# Fitting a helical minibinder to a Flavobacterium acetyltransferase

A binder at this site has to cover greasy methionine side chains, satisfy the backbone of an exposed strand and get along with the arginines scattered around them. The target is a putative acetyltransferase from Flavobacterium, and the binder is a 70-residue helical miniprotein.

Target: MRMRMATPNDLPEMQKLYVDTIQSVCNADYTPEQIGVWTSSVANTARWEKILREQMVVLAEKNNKIIGYGTLLDDQYIDLFYVHKDHQRQGIAYRILSQIESQAQRAGTRKIWSEVSITAKPFFEKSGFKVLAQQHNLLRGVELINFRMEKTM

Starting binder: SREEEEARADREFDDYFRFFLEYMRENPSRRRFYLDQFRLYSELLFNQVGPDHFRRKAEEYLAAMEAVIA

Co-folded model of the target and the binder:
Amino acid sequence: MRMRMATPNDLPEMQKLYVDTIQSVCNADYTPEQIGVWTSSVANTARWEKILREQMVVLAEKNNKIIGYGTLLDDQYIDLFYVHKDHQRQGIAYRILSQIESQAQRAGTRKIWSEVSITAKPFFEKSGFKVLAQQHNLLRGVELINFRMEKTM
Amino acid sequence: SREEEEARADREFDDYFRFFLEYMRENPSRRRFYLDQFRLYSELLFNQVGPDHFRRKAEEYLAAMEAVIA
């Protein structure tokens, strides 16, 4: 397993992993309608291109395949954080988070934060994040619950 | 093979350099951010792949990027 930074050539595989992970890992915590709405955001190409231009995007790779990635905006906000369904519980999420935290520390960031799915909440709690609020987000008339979580560096 | 892994990492690093050099030209206000991201990737390669080739290449690329900023 190798860590590297993303380029535009990685976007199609990252978008596929986004959809595949949400559909396979999050289905115990979200309804099919919620998953459908959540994954539909993958079609916003401009958003994905902007992430690459404006955020630190770190990938975990194995056998020439992206198996997870995370992004950091403004050295404080974790926007995307996904690990392939076949690579869960292998320490990959911790290695991605470690890279993100290392960058935040180097930049002098005191608190990092994210908006965390029901599915990912236990991982973030074990990593030292605290829930500040439960959020109810309406997307195309469908309510998606996530949690604003924060870790003091 | 190790040779194949190093060759692929080398190409990925070159692609990253070209990508960020292009972005530096397009977004002058973000030049420091892109330079810092390139430095982070260089550190990552050195710690994981570790050949002196990547260190020398990273130094050359950093010098080129710093010249654009100056």
């Amino acid at each position: 397993m190798r860590m590297r930074m993303a380029t535009p050539n990685d976007l199609p595989e990252m978008q596929k992993l986004y959809v595949d992970t949400i559909q396979s890992v999050c289905n115990a915590d979200y309804t099919p309608e919620q998953i459908g709405v959540w994954t539909s955001s993958v079609a916003n190409t401009a958003r994905w291109e902007k992430i690459l231009r404006e955020q630190m995007v770190v990938l975990a790779e194995k056998n020439n395949k992206i198996i997870g990635y995370g992004t950091l905006l403004d050295d404080q906000y974790i926007d995307l954080f996904y690990v392939h369904k076949d690579h869960q519980r292998q320490g990959i999420a911790y290695r991605i988070l470690s890279q993100i935290e290392s960058q935040a520390q180097r930049a002098g960031t005191r608190k990092i934060w994210s908006e965390v799915s029901i599915t990912a909440k236990p991982f973030f709690e074990k990593s030292g994040f605290k829930v500040l609020a439960q959020q109810h987000n309406l997307l195309r008339g469908v309510e998606l619950i996530n949690f604003r979580m924060e870790k003091t560096m | 093979s190790r040779e194949e892994e190093e060759a692929r990492a080398d190409r990925e690093f070159d692609d990253y350099f070209r990508f960020f050099l292009e972005y530096m030209r397009e977004n002058p206000s973000r030049r420091r951010f892109y330079l810092d991201q390139f430095r982070l990737y260089s550190e990552l390669l050195f710690n994981q792949v570790g050949p002196d080739h990547f260190r020398r290449k990273a130094e050359e690329y950093l010098a080129a990027m710093e010249a654009v900023i100056a």

The structures and outcomes described here are all computed, and none comes from a laboratory measurement. Each round mutates the best design so far, the template, and is judged against it. Mutated residues always belong to the binder, and the partners they touch belong to the target.

## Round 1: alanine in place of Glu3, isoleucine in place of Leu40

Glu3, on the binder's first helix, has no lasting partner, while Leu40, on the second, rests against the target's Met56. Predicted binding is improved, and this design becomes the template. Ile40 reaches Met5 and Gln103, Ala3 stays out of contact, and the binder's Gln48 now meets Arg2. The branched side chain may fit this methionine-rich surface better, though the alanine could also contribute.

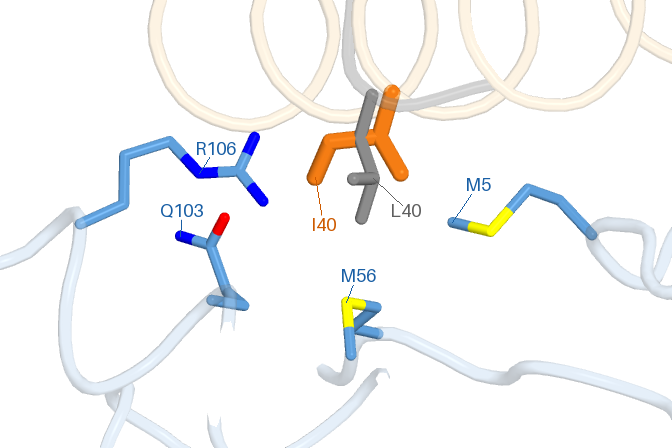
Isoleucine (orange, new) in place of Leu40 (gray, old), with the target's Met5, Met56, Gln103 and Arg106 in blue. Only one of the repeated predictions is pictured each time, with dashes for its possible hydrogen bonds; the discussion ignores those that don't recur across predictions.

## Round 2: leucines in place of Phe13 and Phe19

Both lie on the first helix. Phe13 does not engage the target, whereas Phe19 covers Thr7, Pro8 and Asn9. The variant is predicted to bind much more weakly. Leu19 keeps Thr7 and Pro8 but not Asn9, and the binder's Glu12 lets go of Arg4. An aromatic face probably suits the proline ring better, although losing Phe13 might also unsettle the binder's fold.

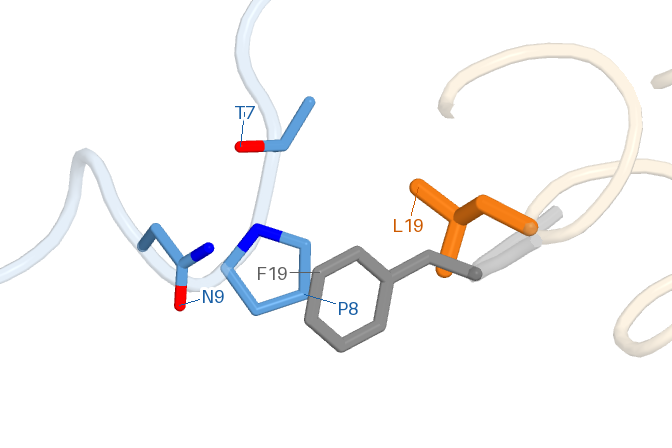
Leucine in place of Phe19, beside the target's Thr7, Pro8 and Asn9.

## Round 3: histidine in place of Tyr23, glutamine in place of Glu26

These first-helix residues share the target's Arg53: Tyr23 leans on it and Glu26 forms a salt bridge with it. Predicted binding is sharply reduced. Neither replacement holds a contact, and the binder's Arg8 also loses Glu61 and Asn64. Giving up packing and charge pairing at Arg53 together is a plausible cause.

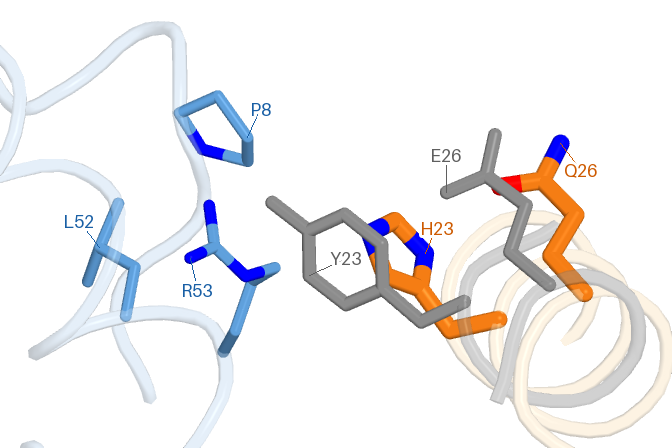
Histidine in place of Tyr23 and glutamine in place of Glu26, near the target's Pro8, Leu52 and Arg53.

## Round 4: isoleucine in place of Arg8, tyrosine in place of Phe19, glutamine in place of Phe33

Arg8 pairs with the target's Glu61 and hydrogen-bonds to Asn64. Phe19 covers Thr7 through Asn9, and Phe33, on the second helix, lies against Glu54 and Gln55. The result is a large drop in predicted binding. The binder has no reliable placement, so new contacts cannot be read. With widely separated parts of the interface changed, any of the mutations could be responsible.

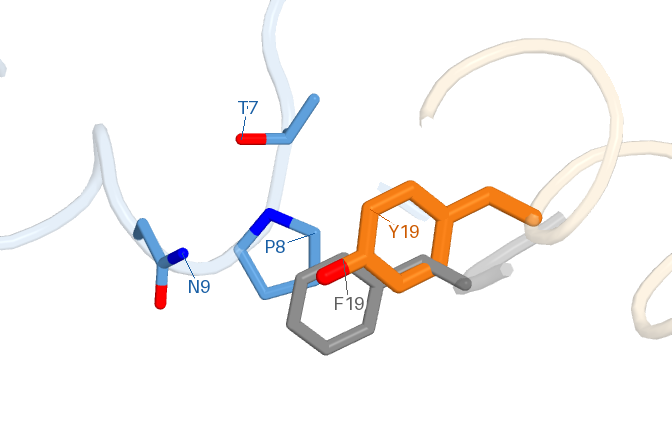
Tyrosine in place of Phe19, with the target's Thr7, Pro8 and Asn9.

## Round 5: serine in place of Glu12, valine in place of Tyr16, isoleucine in place of Phe19

These residues line one face of the first helix. Glu12 pairs with Arg2 and Arg4, Tyr16 spans Met5 through Thr7, and Phe19 continues to Asn9. Predicted binding is greatly reduced, and the docking is again uncertain. Removing a charge and shrinking the aromatic residues probably leaves too little to grip the target's N-terminal segment.

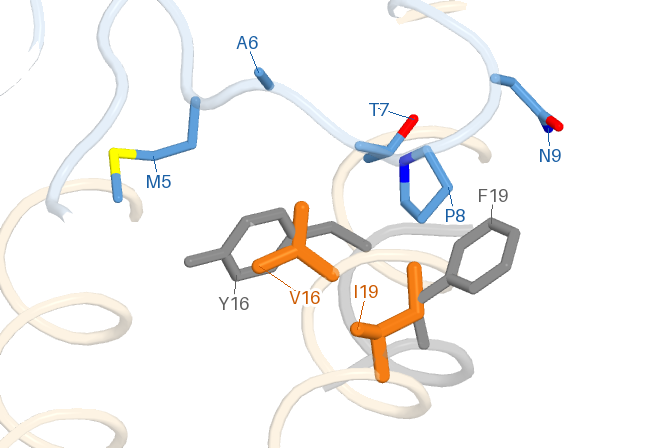
Valine in place of Tyr16 and isoleucine in place of Phe19, along the target's Met5 through Asn9.

## Round 6: arginine in place of Tyr23, threonine in place of Asp36, glutamate in place of Asn47, alanine in place of Pro51

Only Tyr23 has a steady partner, Arg53. Asp36 and Asn47 sit on the second helix and Pro51 in the loop beyond. This design is predicted to bind more tightly, and all four mutations enter the template.

Glu47 forms a salt bridge with the target's Arg95, the most evident explanation, though an untested one. Arg23 only grazes Pro8 and Arg53, Thr36 brushes Gln103, and Ala51 touches nothing. The binder's Tyr16 gains hydrogen bonds to Arg4 and the Met5 backbone, while its Arg8 gives up Glu61. Neither that pairing nor the ring of Tyr23 appears indispensable.

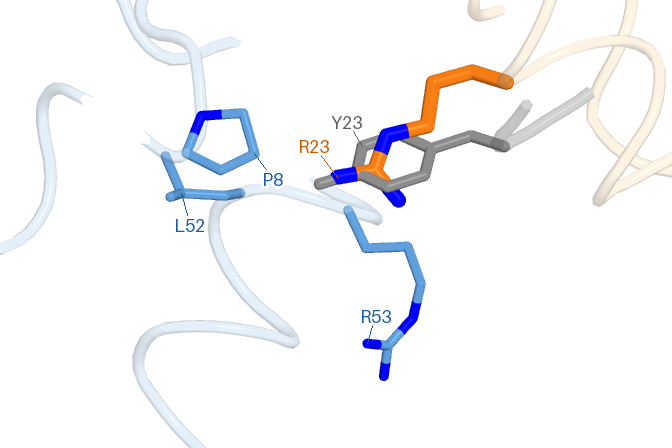
Arginine in place of Tyr23, near the target's Pro8, Leu52 and Arg53.

## Round 7: leucine in place of Ala9, aspartate in place of Arg18, tyrosine in place of Phe20

On the first helix, Ala9 and Arg18 have no regular partners, and Phe20 just reaches Met5. Predicted binding is improved, giving a new template. Leu9 grazes Arg2, Tyr20 skims Met5 and Ala6, and Asp18 remains free. Such light contacts do not explain the gain, though a more negative binder might suit this arginine-rich site.

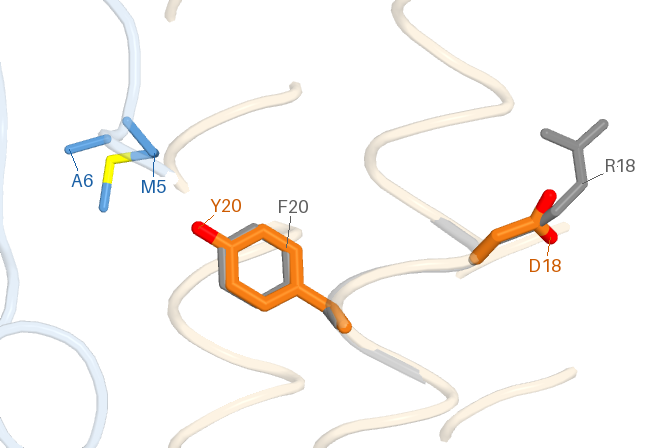
Tyrosine in place of Phe20 and aspartate in place of Arg18, with the target's Met5 and Ala6.

## Round 8: phenylalanine in place of Tyr16, histidine in place of Arg39, aspartate in place of Leu44

Tyr16 hydrogen-bonds to Arg4 and the Met5 backbone while lying over Met5 and Thr7. On the second helix, Arg39 brushes Arg106 and Leu44 covers Met3 and Arg4. Much weaker binding is predicted, with no dependable binding mode. Phenylalanine lacks the hydrogen-bonding hydroxyl, and aspartate brings a charge to a hydrophobic contact, so either could be costly.

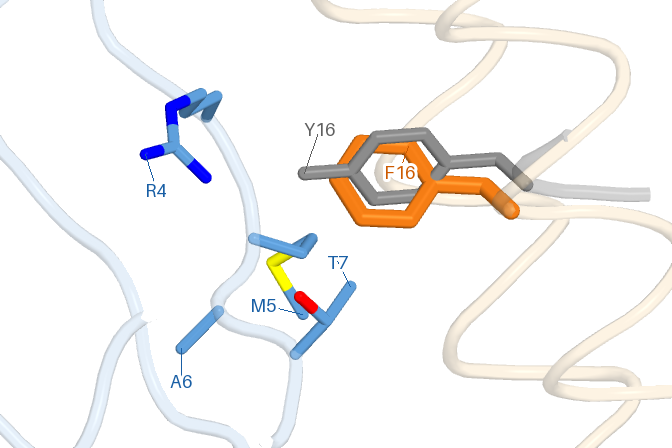
Phenylalanine in place of Tyr16, beside the target's Arg4 through Thr7.

## Round 9: leucine in place of Glu12, tyrosine in place of Ile40, histidine in place of Tyr41

Glu12 pairs with Arg2. In the middle of the interface, Ile40 touches Met5, Met56 and Gln103, and Tyr41 lies along Arg4 and Met5. Predicted binding falls steeply. Tyr40 keeps the methionines, reaches Arg106 and hydrogen-bonds to Gln99, but the whole binder shifts. Leu12 meets Arg4 without any charge pairing, His41 retains only Met5, and the binder's Tyr16 loses its bond to Arg4. The bulkier residue at 40 may be pushing its neighbors out of position.

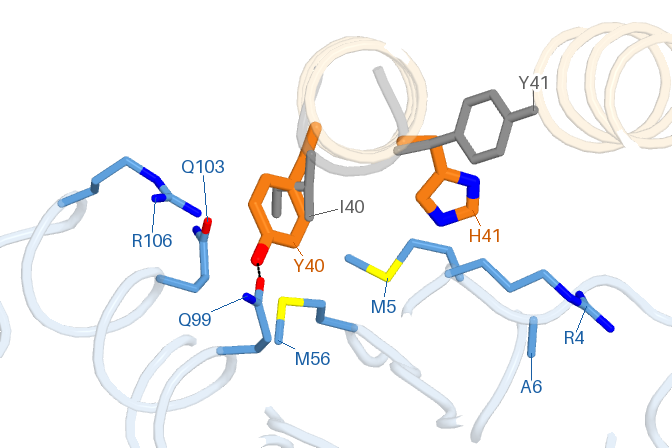
Tyrosine in place of Ile40 and histidine in place of Tyr41, among the target's Arg4, Met5, Met56, Gln99 and Arg106.

## Round 10: aspartate in place of Glu12, isoleucine in place of Tyr20

Glu12 holds its salt bridge to Arg2, and Tyr20 lightly touches Met5 and Ala6. The variant is predicted to bind far more weakly. Asp12 scarcely reaches Arg2, Ile20 is out of contact, and the binder's Tyr16 loses its hydrogen bonds. Aspartate keeps the charge but is one methylene shorter, so reach probably matters. The ring at 20 may also help position Tyr16.

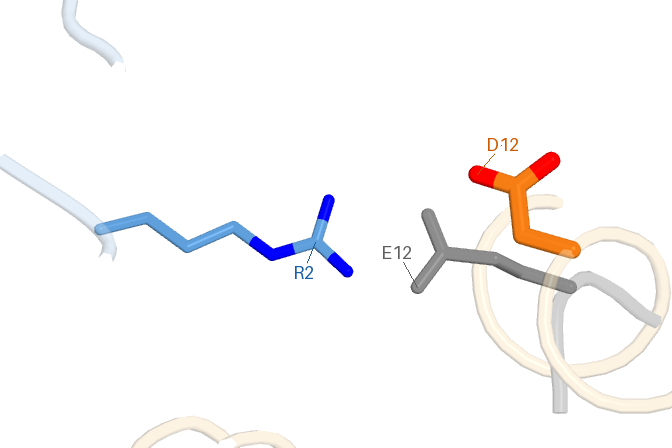
Aspartate in place of Glu12, next to the target's Arg2.

## Round 11: valine in place of Glu12, serine in place of Phe19, arginine in place of Glu43, isoleucine in place of Glu47

Glu12, Glu43 and Glu47 pair with the target's Arg2, Arg106 and Arg95 respectively, and Phe19 covers Thr7 and Pro8. Predicted binding is heavily reduced. Arg43 and Ile47 find no partners, Val12 grazes Arg4, and Ser19 grazes Pro8. The binder's Glu5 picks up Arg2, but this presumably cannot make up for the lost charge pairs and aromatic surface.

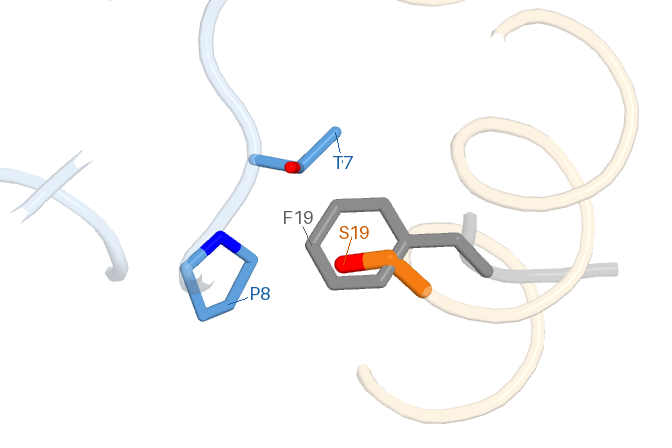
Serine in place of Phe19, facing the target's Thr7 and Pro8.

## Round 12: lysine in place of Phe19, tryptophan in place of Gln37, aspartate in place of Gln48

Phe19 sits over Thr7 and Pro8. On the second helix, Gln37 touches Met5 and Met56, and Gln48 hydrogen-bonds to Arg2. The prediction is for much weaker binding. Trp37 spreads across Met5 and Arg53 through Met56, but the binder's Phe33 loses Glu54 and Gln55, as though crowded out. Lys19 merely brushes Asn9, and Asp48 hardly reaches Arg2. The tryptophan's broader footprint does not appear to offset these losses.

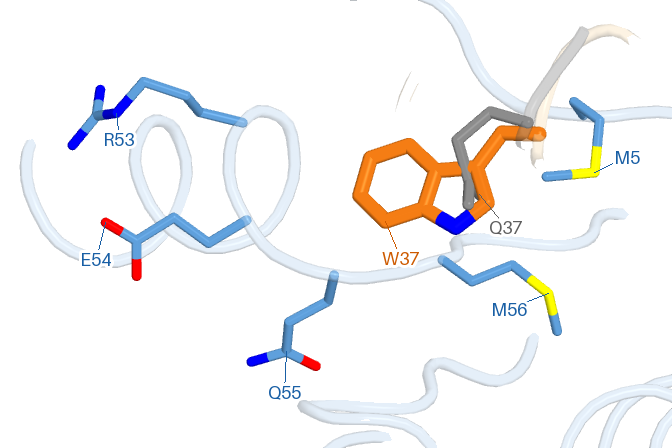
Tryptophan in place of Gln37, with the target's Met5 and Arg53 through Met56.

## Round 13: glycines in place of Asp15 and Arg30, leucine in place of Phe19, serine in place of Thr36

Asp15 has no partner, Phe19 covers Thr7 and Pro8, the loop residue Arg30 leans on Glu54, and Thr36 skims Gln103. Predicted binding is reduced. Leu19 and Ser36 keep their predecessors' partners, while neither glycine makes contact. Losing Glu54, trading away the ring at 19 and loosening the first helix with Gly15 are all possible causes.

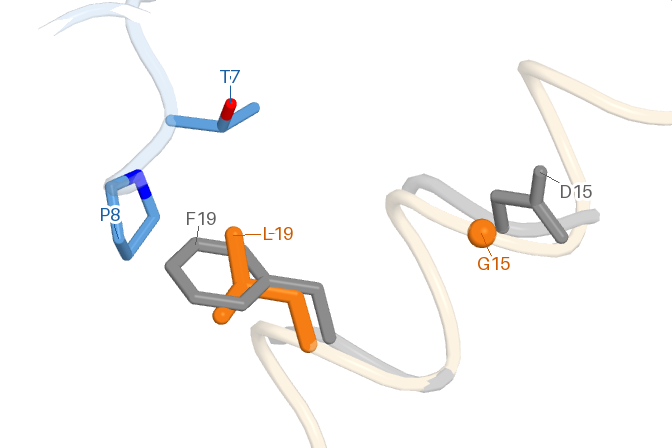
Leucine in place of Phe19 and glycine in place of Asp15, with the target's Thr7 and Pro8.

## Round 14: aspartate in place of Glu12, glutamate in place of Tyr16, isoleucine in place of Leu44

All three address the target's first strand: Glu12 at Arg2, Tyr16 at Arg4 and Met5, and Leu44 at Met3 and Arg4. Predicted binding is severely reduced, and the binder has no well-defined position. Although acids might seem natural beside arginines, glutamate probably cannot replace the tyrosine's combination of packing and hydrogen bonding, and the other mutations may add to the loss.

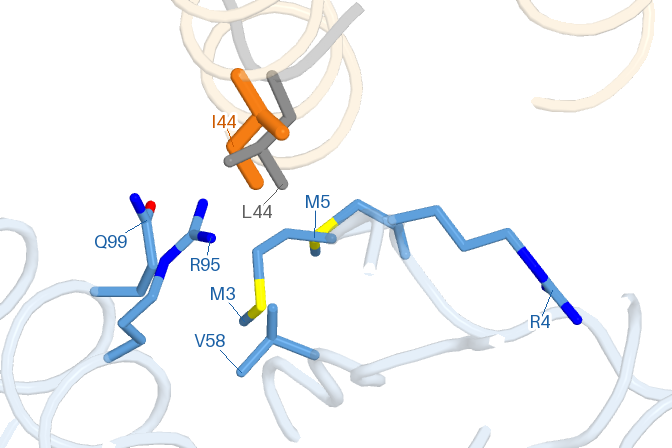
Isoleucine in place of Leu44, among the target's Met3, Arg4, Met5, Val58, Arg95 and Gln99.

## Round 15: proline in place of Arg30, isoleucines in place of Thr36 and Leu44

Arg30 rests on Glu54, Thr36 grazes Gln103, and Leu44 covers Met3 and Arg4. This combination is predicted to bind much more weakly. Pro30 leaves Glu54, Ile36 still only skims Gln103, and Ile44 keeps Met3 but exchanges Arg4 for Gln99. The binder's Gln48 moves its hydrogen bond from Arg2 to the Met3 backbone. Branching closer to the backbone may fit poorly at 44, or proline may distort the loop.

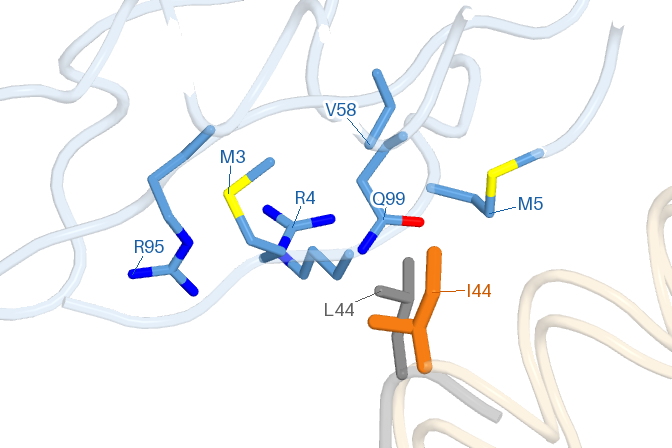
Isoleucine in place of Leu44, with the target's Met3 through Met5, Val58, Arg95 and Gln99.

## Round 16: tyrosine in place of Arg30, histidine in place of Phe33

Both residues touch the target's Glu54, and Phe33 also covers Gln55. Predicted binding is reduced. Tyr30 stays against Glu54, His33 keeps only Gln55, and the binder's Asn27 now meets Arg53. The smaller, more polar ring probably covers this patch less well, and tyrosine removes a positive charge beside the glutamate.

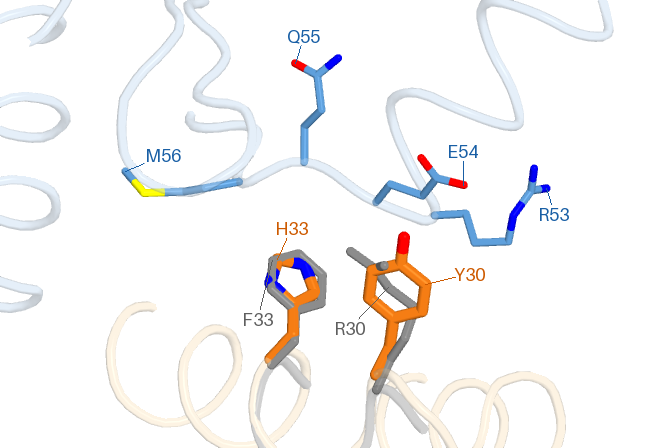
Tyrosine in place of Arg30 and histidine in place of Phe33, against the target's Arg53 through Met56.

## What this target wants from a binder

The best design is the template from round 7, which carries the mutations of rounds 1, 6 and 7. It is predicted to bind far more tightly than the starting binder, with a confidently modelled interface.

Final binder: SRAEEEARLDREFDDYFDFYLERMRENPSRRRFYLTQFRIYSELLFEQVGADHFRRKAEEYLAAMEAVIA

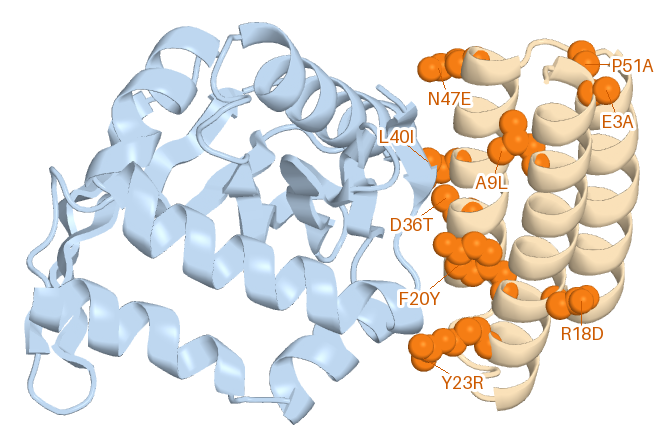
The final complex, with the target pale blue, the binder pale orange and side chains that differ from the start shown as orange spheres.

Because mutations always came in groups, each position's role is an inference. The predictions favor aromatic residues along the target's N-terminal segment: Tyr16, with its hydroxyl available to Arg4 and the Met5 backbone, Phe19 over Thr7 and Pro8, and Tyr41 along Arg4 and Met5. Against the methionines they favor medium-sized side chains, with Gln37 and Ile40 at Met5 and Met56, and Leu44 at Met3.

Around this center, the favored design offers full-length glutamates at 12, 43 and 47 to the target's Arg2, Arg106 and Arg95, and Gln48 hydrogen-bonds to Arg2. At the far end, Arg30 and Phe33 cover Glu54, and Tyr34 bonds to the Arg53 backbone.

The predictions argue against shortening or removing those glutamates, replacing the aromatic residues at 16, 19 and 33, putting bulky rings at 37 or 40, and placing aspartate or isoleucine at 44.